A lysine sat on one of the target's strands, among valines, offering a binder both a charged tip to pair with and a long hydrocarbon stem to lean against. It belonged to a bacterial DUF5666 domain-containing protein, and the binder was a nanobody.

Target: MTKAACAAILLGLSAPAYVHHSGAGFDRSKTIELVGTVREFNWTNPHASFKVDVVDADGKVDTWAIEMNSPNNLVRQGWKRTTIKPGDKVKVVVNPLRDGRPGGWYVSITLPDGTSLTGEPPR

Starting nanobody: QVQLQESGGGLVEAGGSLRLSCLGSGLISSFQVVGWFRQAPGKEREFVASITILFGDTNYADSVKGRFTISRDNAKNTVYLQMSSLKPEDTAVYYCAGASVGRPKVWGQGTQVTVSS

Predicted structure:
């Protein structure tokens, strides 16, 4: 019965049945919503990634590592290497890591201008 | 640095309602999140509710969920806490605080809420 210390917001829409593409470490049955500030964005093969700093009202920071599809797939989803940059305030939806560490697989993102982009589950 | 000032506290009967305001001396969009905390006499300060300023996402302590609503009005530079179905155990000094990555948390001065039975 400890503190409500984290600013992470759990929104419960269960994932439906899906075609398996991989992602054994991520819980595809759960989504969580993270509101935070981009720390870094790595536009690399075979998987892009970024980190987001989530701060709660107590000032505690948790850094979440977000894994994504390849740049080629992300371009088809509307991404560019410039879509986010360090300092951007974003809302990102992820499938979280099964072991509870602060990490997840990218599902969707809302950018500072309100634009939303949606991805696919990992392969 | 943006300062925060609470207002709207007072004496209210159990079952009543009260709205607290947290006014920023500058743009509250400089904070990533603003929250309300409370401290009853002889107790540690505890989290009540929070809201992210840009996207408006909220979080609540279990003890207030369904009774309190946090909101913000960025044009008025203000965060609100609407309190309903108040109980004597809600009696406390209520503080607002704003937080951002890499900057010290900012606290208001507090406003007293007293709920009589």
């Amino acid at each position: 019965m400890t503190k409500a210390a984290c600013a992470a917001i759990l929104l419960g829409l269960s994932a439906p049945a899906y075609v398996h593409h991989s992602g054994a470490g991520f819980d595809r049955s759960k989504t969580i919503e993270l509101v935070g500030t981009v720390r870094e964005f790595n536009w690399t093969n075979p998987h892009a990634s970024f980190k987001v700093d989530v701060v709660d009202a107590d000032g505690k920071v948790d850094t979440w590592a977000i894994e994504m599809n390849s740049p080629n797939n992300l371009v088809r989803q509307g991404w560019k290497r410039t879509t986010i940059k360090p300092g951007d305030k974003v809302k990102v939806v992820v499938n979280p890591l099964r072991d509870g560490r602060p990490g997840g697989w990218y599902v969707s993102i809302t950018l500072p201008d309100g634009t939303s982009l949606t991805g696919e589950p990992p392969r | 640095q943006v300062q925060l000032q609470e207002s709207g506290g007072g004496l209210v009967e159990a079952g009543g309602s009260l709205r607290l305001s947290c006014l920023g001396s500058g743009l509250i969009s400089s904070f990533q999140v603003v929250g309300w905390f409370r401290q009853a006499p002889g107790k540690e300060r505890e989290f009540v509710a929070s809201i992210t300023i840009l996207f408006g996402d909220t979080n609540y302590a279990d003890s207030v969920k369904g009774r309190f609503t946090i909101s913000r009005d960025n044009a008025k530079n203000t965060v609100y806490l609407q309190m309903s179905s108040l109980k004597p155990e809600d009696t406390a000094v209520y503080y607002c605080a704003g937080a951002s990555v890499g900057r010290p948390k900012v606290w208001g001065q507090g406003t007293q809420v007293t709920v009589s039975s």

That lysine was Lys89, with residues numbered sequentially along each chain. At the start, the nanobody's CDR2 laid Phe55 across the target's Lys89, Val90, Lys91 and Thr110. CDR1 and CDR3 met the target around Val55 and the neighbouring Ala57–Asp58 loop.

All structures and changes in binding came from computation, with nothing measured. Each step mutated the template, meaning the best design up to then.

## Step 1: Positions 31, 33 and 55

Changing phenylalanine 31 to tryptophan, valine 33 to isoleucine and phenylalanine 55 to histidine made binding much less likely, by the model. No reliable complex emerged. Polar histidine may have been a poor substitute for Phe55 against the target's lysine stems, though either enlarged CDR1 residue could also have interfered.

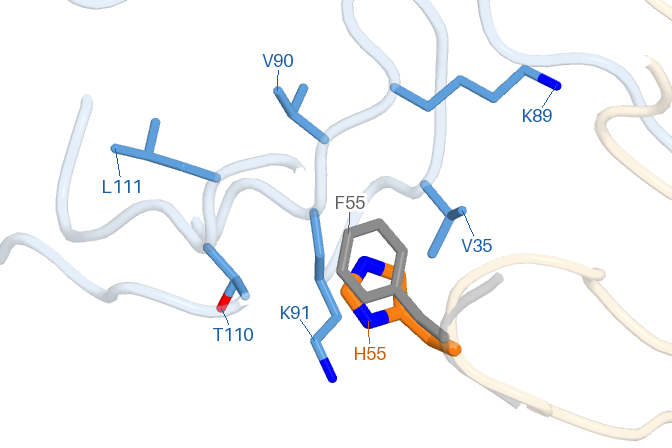
Phenylalanine 55 to histidine near target Lys89, Val90 and Lys91, with the old side chain gray, the new one orange and target residues blue. Dashes in these pictures mark polar contacts in a single prediction; only those that persist from model to model count as bonds in the text.

## Step 2: Position 54

Leucine 54 to valine, in CDR2, gave a better predicted binder and became the template. Leucine had only grazed the target's Lys89 and Pro112, whereas valine settled against Lys89. The shorter branched side chain probably fitted the lysine's stem more snugly.

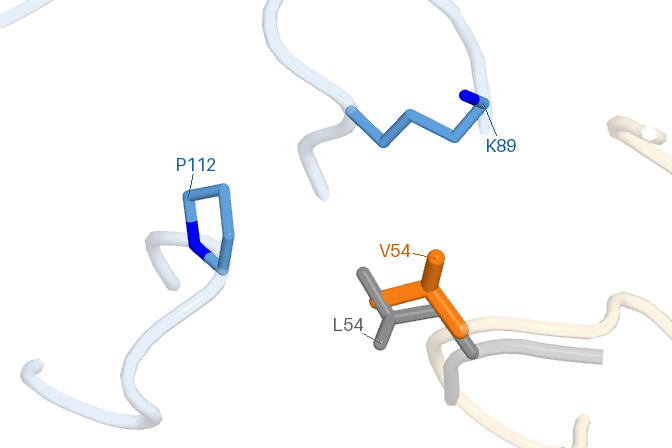
Leucine 54 to valine beside target Lys89 and Pro112.

## Step 3: Positions 52 and 100

With threonine 52 to alanine and serine 100 to asparagine, the nanobody was predicted to bind more weakly. Thr52 had rested on the target's Val35, which alanine hardly reached, while position 100 still just brushed the target's Val55. Lost packing was the likelier cause, though the mutations were not separated.

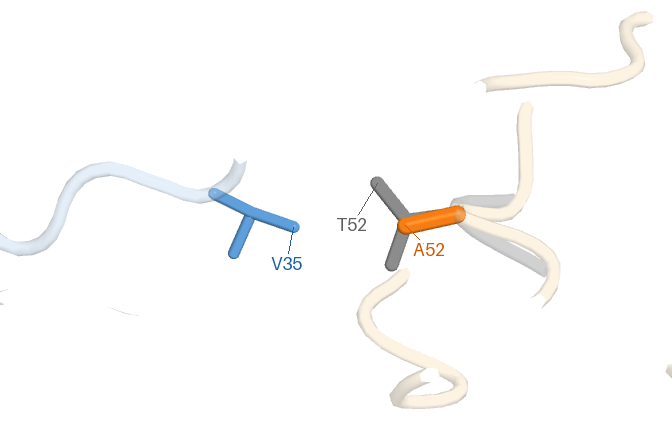
Threonine 52 to alanine beside target Val35.

## Step 4: Positions 32 and 35

Glutamine 32 to phenylalanine, paired with glycine 35 to tyrosine, was expected to make a far weaker binder, and the model could not place it with confidence. Gln32 had hydrogen-bonded to the target's Thr37 and the backbone of Asp53, which a phenyl ring cannot do. Tyrosine also added bulk where there had been no side chain.

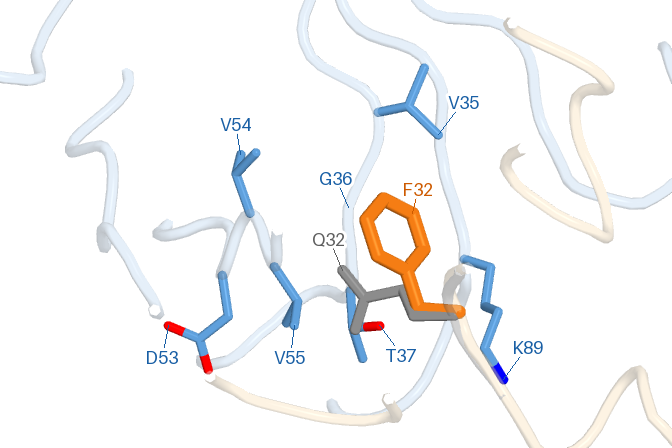
Glutamine 32 to phenylalanine, overlaid on the template's pose near target Thr37, Asp53 and Val55.

## Step 5: Positions 54 and 55

Valine 54 to isoleucine and phenylalanine 55 to tyrosine produced a much poorer predicted binder, with no dependable binding arrangement. Both template residues lay against the target's Lys89. The additions were just a methyl group and a hydroxyl, suggesting that this patch had little room to spare.

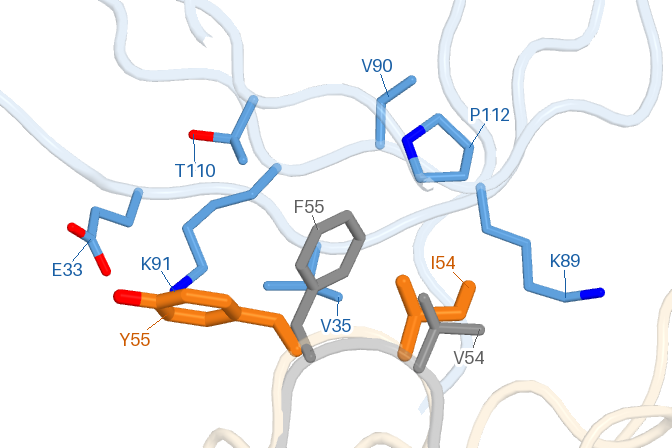
Valine 54 to isoleucine and phenylalanine 55 to tyrosine, overlaid on the template's pose near target Lys89 and Lys91.

## Step 6: Positions 29 and 101

The model judged binding far less likely after serine 29 to glutamine and valine 101 to tyrosine, and left the docking uncertain. Ser29 had scarcely met the target, but Val101 in CDR3 had sat against its Asp53 and Val55, where a large ring may not have fitted.

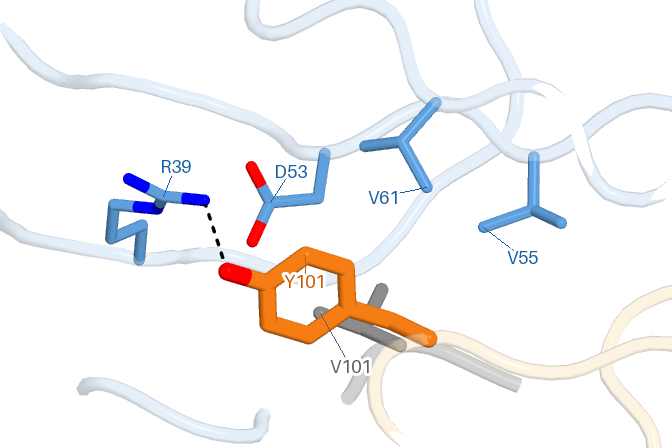
Valine 101 to tyrosine near target Arg39, Asp53, Val55 and Val61.

## Step 7: Position 54

Valine 54 to asparagine was expected to yield a weaker binder. Asparagine stayed against the target's Lys89 and even added a hydrogen bond to it. An exposed hydrogen bond competes with water, however, and this one apparently did not make up for valine's nonpolar surface.

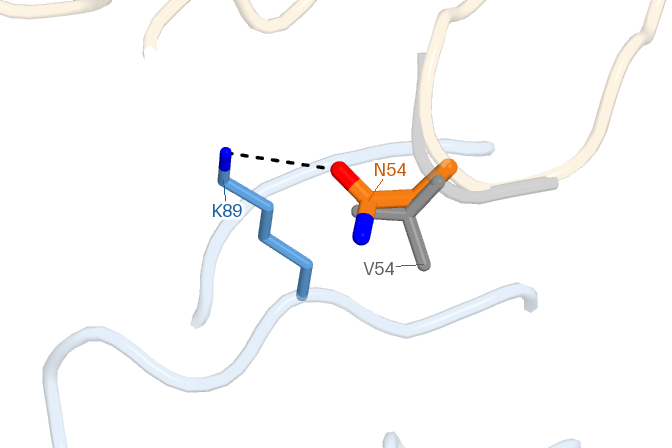
Valine 54 to asparagine beside target Lys89.

## Step 8: Positions 29 and 101

A variant carrying serine 29 to alanine and valine 101 to arginine was predicted to bind more weakly. Arginine formed a salt bridge with the target's Asp53, but left Val55 and approached the like-charged Arg39. The nanobody's Gln32 also lost its hydrogen bond to the Asp53 backbone. These costs plausibly outweighed the new charge pair.

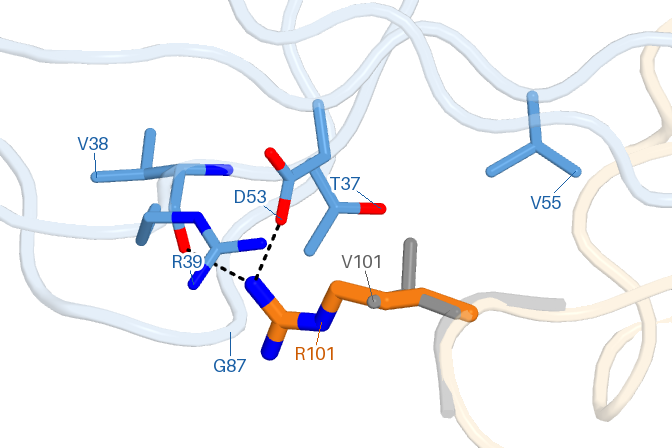
Valine 101 to arginine near target Thr37, Arg39 and Asp53.

## Step 9: Position 55

On its own, phenylalanine 55 to aspartate made the nanobody much less likely to bind, by the model, which found no convincing fit. The ring had covered the target's Lys89 through Lys91, plus Thr110 and Leu111. Despite the nearby lysines, a small acid apparently could not replace that broad nonpolar contact.

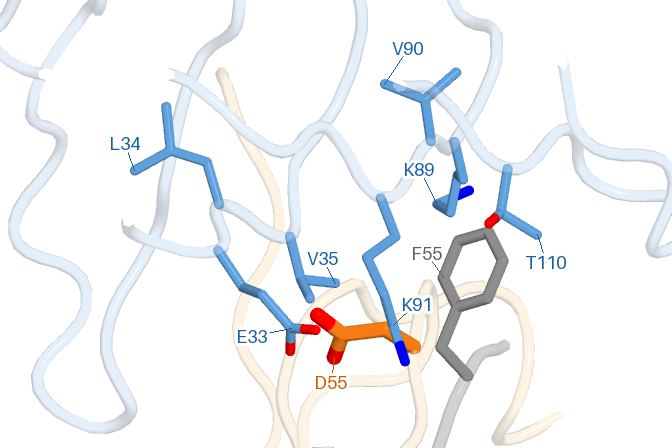
Phenylalanine 55 to aspartate, overlaid on the template's pose near target Lys89, Val90 and Lys91.

## Step 10: Positions 50 and 55

Serine 50 to tryptophan with phenylalanine 55 to leucine was a far poorer predicted binder, lacking a trustworthy placement. Leucine kept the hydrophobic character of Phe55 without its flat face. Tryptophan, meanwhile, may have crowded the target's Ala57, which serine had lightly touched.

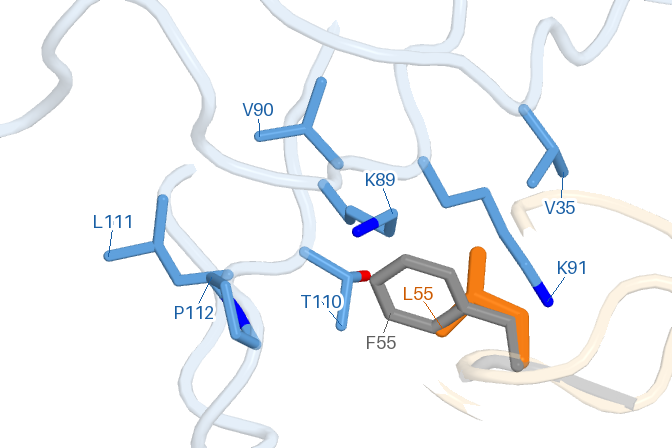
Phenylalanine 55 to leucine, overlaid on the template's pose near target Lys89, Lys91 and Thr110.

## Step 11: Position 29

Serine 29 to alanine alone left predicted binding essentially unchanged, and the template stayed. Both residues merely skimmed the target's Lys89. This pointed to the arginine as the source of the decline in step 8.

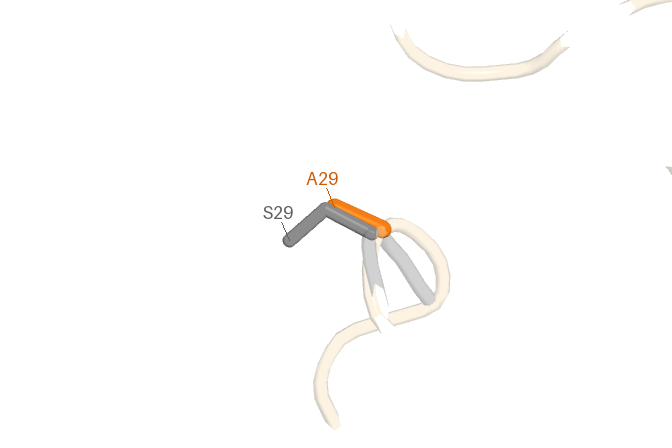
Serine 29 to alanine, with no target residue close enough to draw.

## Step 12: Positions 32, 52 and 105

Together, glutamine 32 to histidine, threonine 52 to methionine and lysine 105 to alanine were expected to give a much weaker binder. The complex could not be modelled reliably. The mutations put Gln32's hydrogen bonds and Thr52's packing at risk and removed Lys105's salt bridge to the target's Asp58, so no single cause stood out.

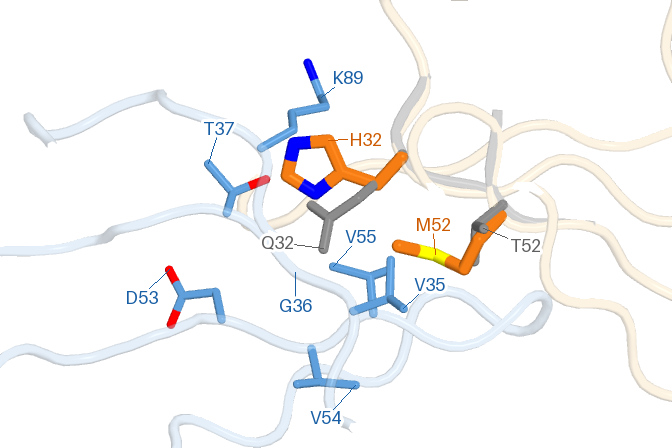
Glutamine 32 to histidine and threonine 52 to methionine, overlaid on the template's pose near target Val35, Thr37 and Asp53.

## Step 13: Positions 100, 101 and 105

Combining serine 100 to aspartate, valine 101 to alanine and lysine 105 to leucine gave a design predicted to bind more tightly, and all three CDR3 mutations entered the template. Ala101 kept contact with the target's Asp53 and traded Val55 for Val61. Leu105 gave up the salt bridge and a backbone hydrogen bond, lying instead along the target's Asp58 and Gly59. Asp100 made only glancing contact, and the nanobody's Asp57 came off target Val35. CDR3 may have seated better, but the contacts did not clearly explain the gain.

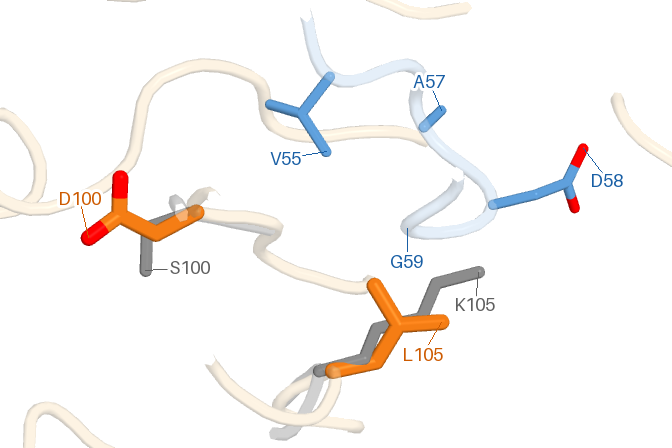
Lysine 105 to leucine and serine 100 to aspartate near target Val55, Asp58 and Gly59.

## Step 14: Position 29

After serine 29 to glycine, the nanobody was about as likely to bind, by the model, and the template kept its serine. Contact with the target's Lys89 remained marginal, suggesting again that the hydroxyl contributed little.

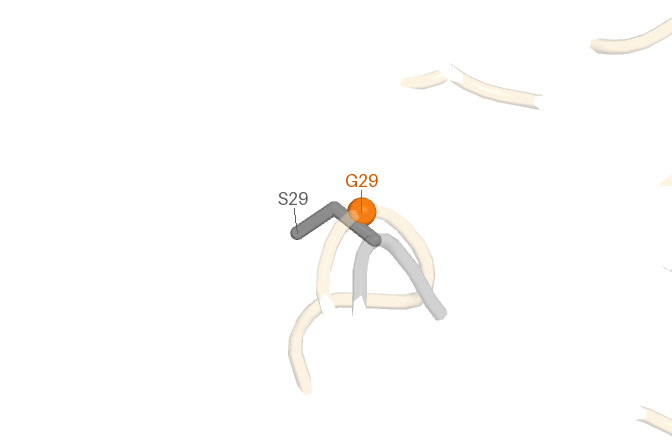
Serine 29 to glycine, with no target residue near enough to show.

## Step 15: Positions 30, 32 and 57

Serine 30 to aspartate, glutamine 32 to tyrosine and aspartate 57 to valine made a much poorer predicted binder whose position was unresolved. Ser30 had no lasting target contact. Tyrosine may have been too bulky for Gln32's place, while valine removed Asp57's salt bridge to the target's Lys91, along with its possible repulsion from target Glu33.

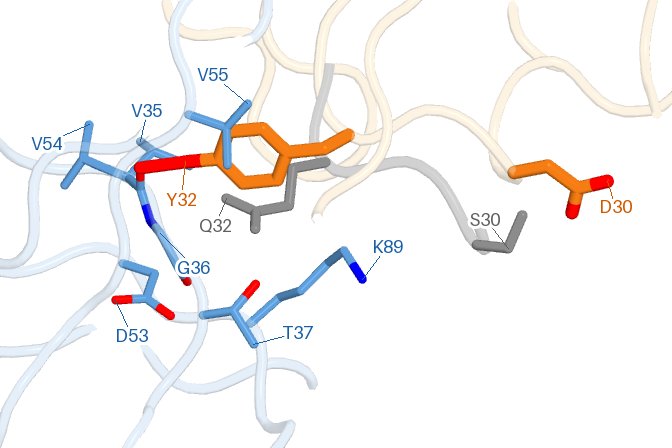
Glutamine 32 to tyrosine and serine 30 to aspartate, with target Thr37, Asp53, Val55 and Lys89.

## Step 16: Positions 52 and 100

Predicted binding was far weaker with threonine 52 to isoleucine and aspartate 100 back to serine, and no credible complex formed. Isoleucine may have been too large against the target's Val35. Losing the acid could also have mattered, although Asp100 had made little direct contact.

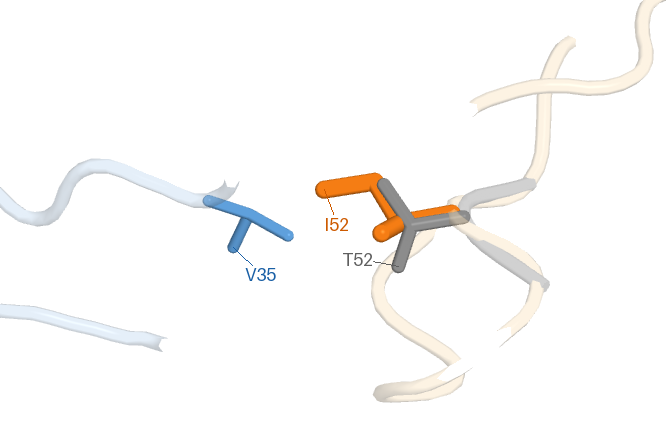
Threonine 52 to isoleucine, overlaid on the template's pose beside target Val35.

## Step 17: Positions 32 and 105

Glutamine 32 to threonine plus leucine 105 to methionine was expected to be a stronger binder, and both were kept. Thr32 gave up glutamine's hydrogen bonds but nestled among the target's Val35, Val55 and Lys89, while Met105 kept leucine's contacts. The nanobody's Asp100 gained a salt bridge with Lys89, its Val33 moved from target Val55 and Asp56 to Ala57, and its Phe37 left Asp58. The interface seemed to have shifted into a closer fit, though neither mutation could be credited alone.

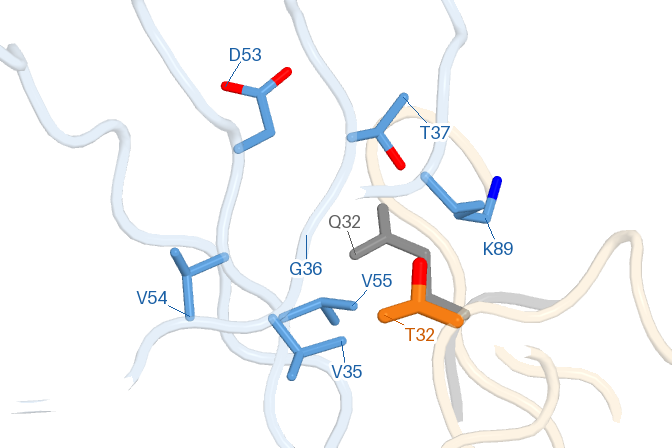
Glutamine 32 to threonine among target Val35, Val55 and Lys89.

## What the target wanted

The best design came from step 17. It carried Thr32, Val54, Asp100, Ala101 and Met105, had a confidently modelled interface, and was predicted to bind far more tightly than the starting nanobody.

Final nanobody: QVQLQESGGGLVEAGGSLRLSCLGSGLISSFTVVGWFRQAPGKEREFVASITIVFGDTNYADSVKGRFTISRDNAKNTVYLQMSSLKPEDTAVYYCAGADAGRPMVWGQGTQVTVSS

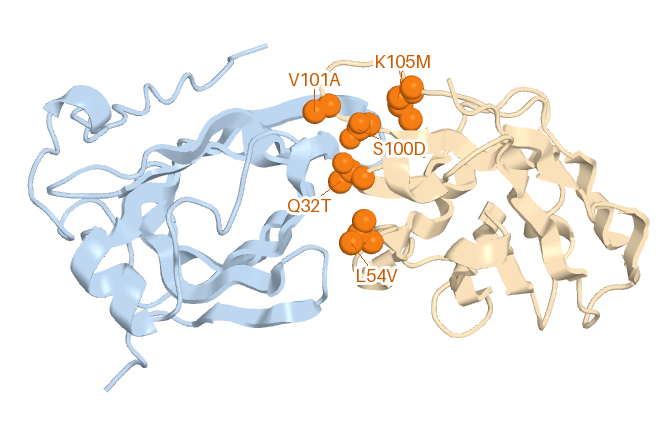
The final complex, with the target pale blue, the nanobody pale orange and side chains that differ from the start as orange spheres.

The predictions favored close packing around the target's Lys89 and Val35. That meant phenylalanine at nanobody position 55, supported by compact, branched side chains: valine at 54 and threonine at 32 and 52. Aspartates at 57 and 100 paired with the target's Lys91 and Lys89.

Elsewhere, the favored design had a small residue at 101, facing the target's Asp53 and Val61, and a nonpolar one at 105, along its Asp58 and Gly59. The nanobody's Val33, Phe37 and Phe47 gathered around target Ala57. Position 29 tolerated alanine or glycine.

The predictions argued against replacing the nanobody's Phe55 or Thr52, placing rings at 32, or enlarging 101, although most of that evidence came from combined mutations. They also discouraged trading a snug nonpolar contact for an extra hydrogen bond or salt bridge, as with asparagine at 54 and arginine at 101.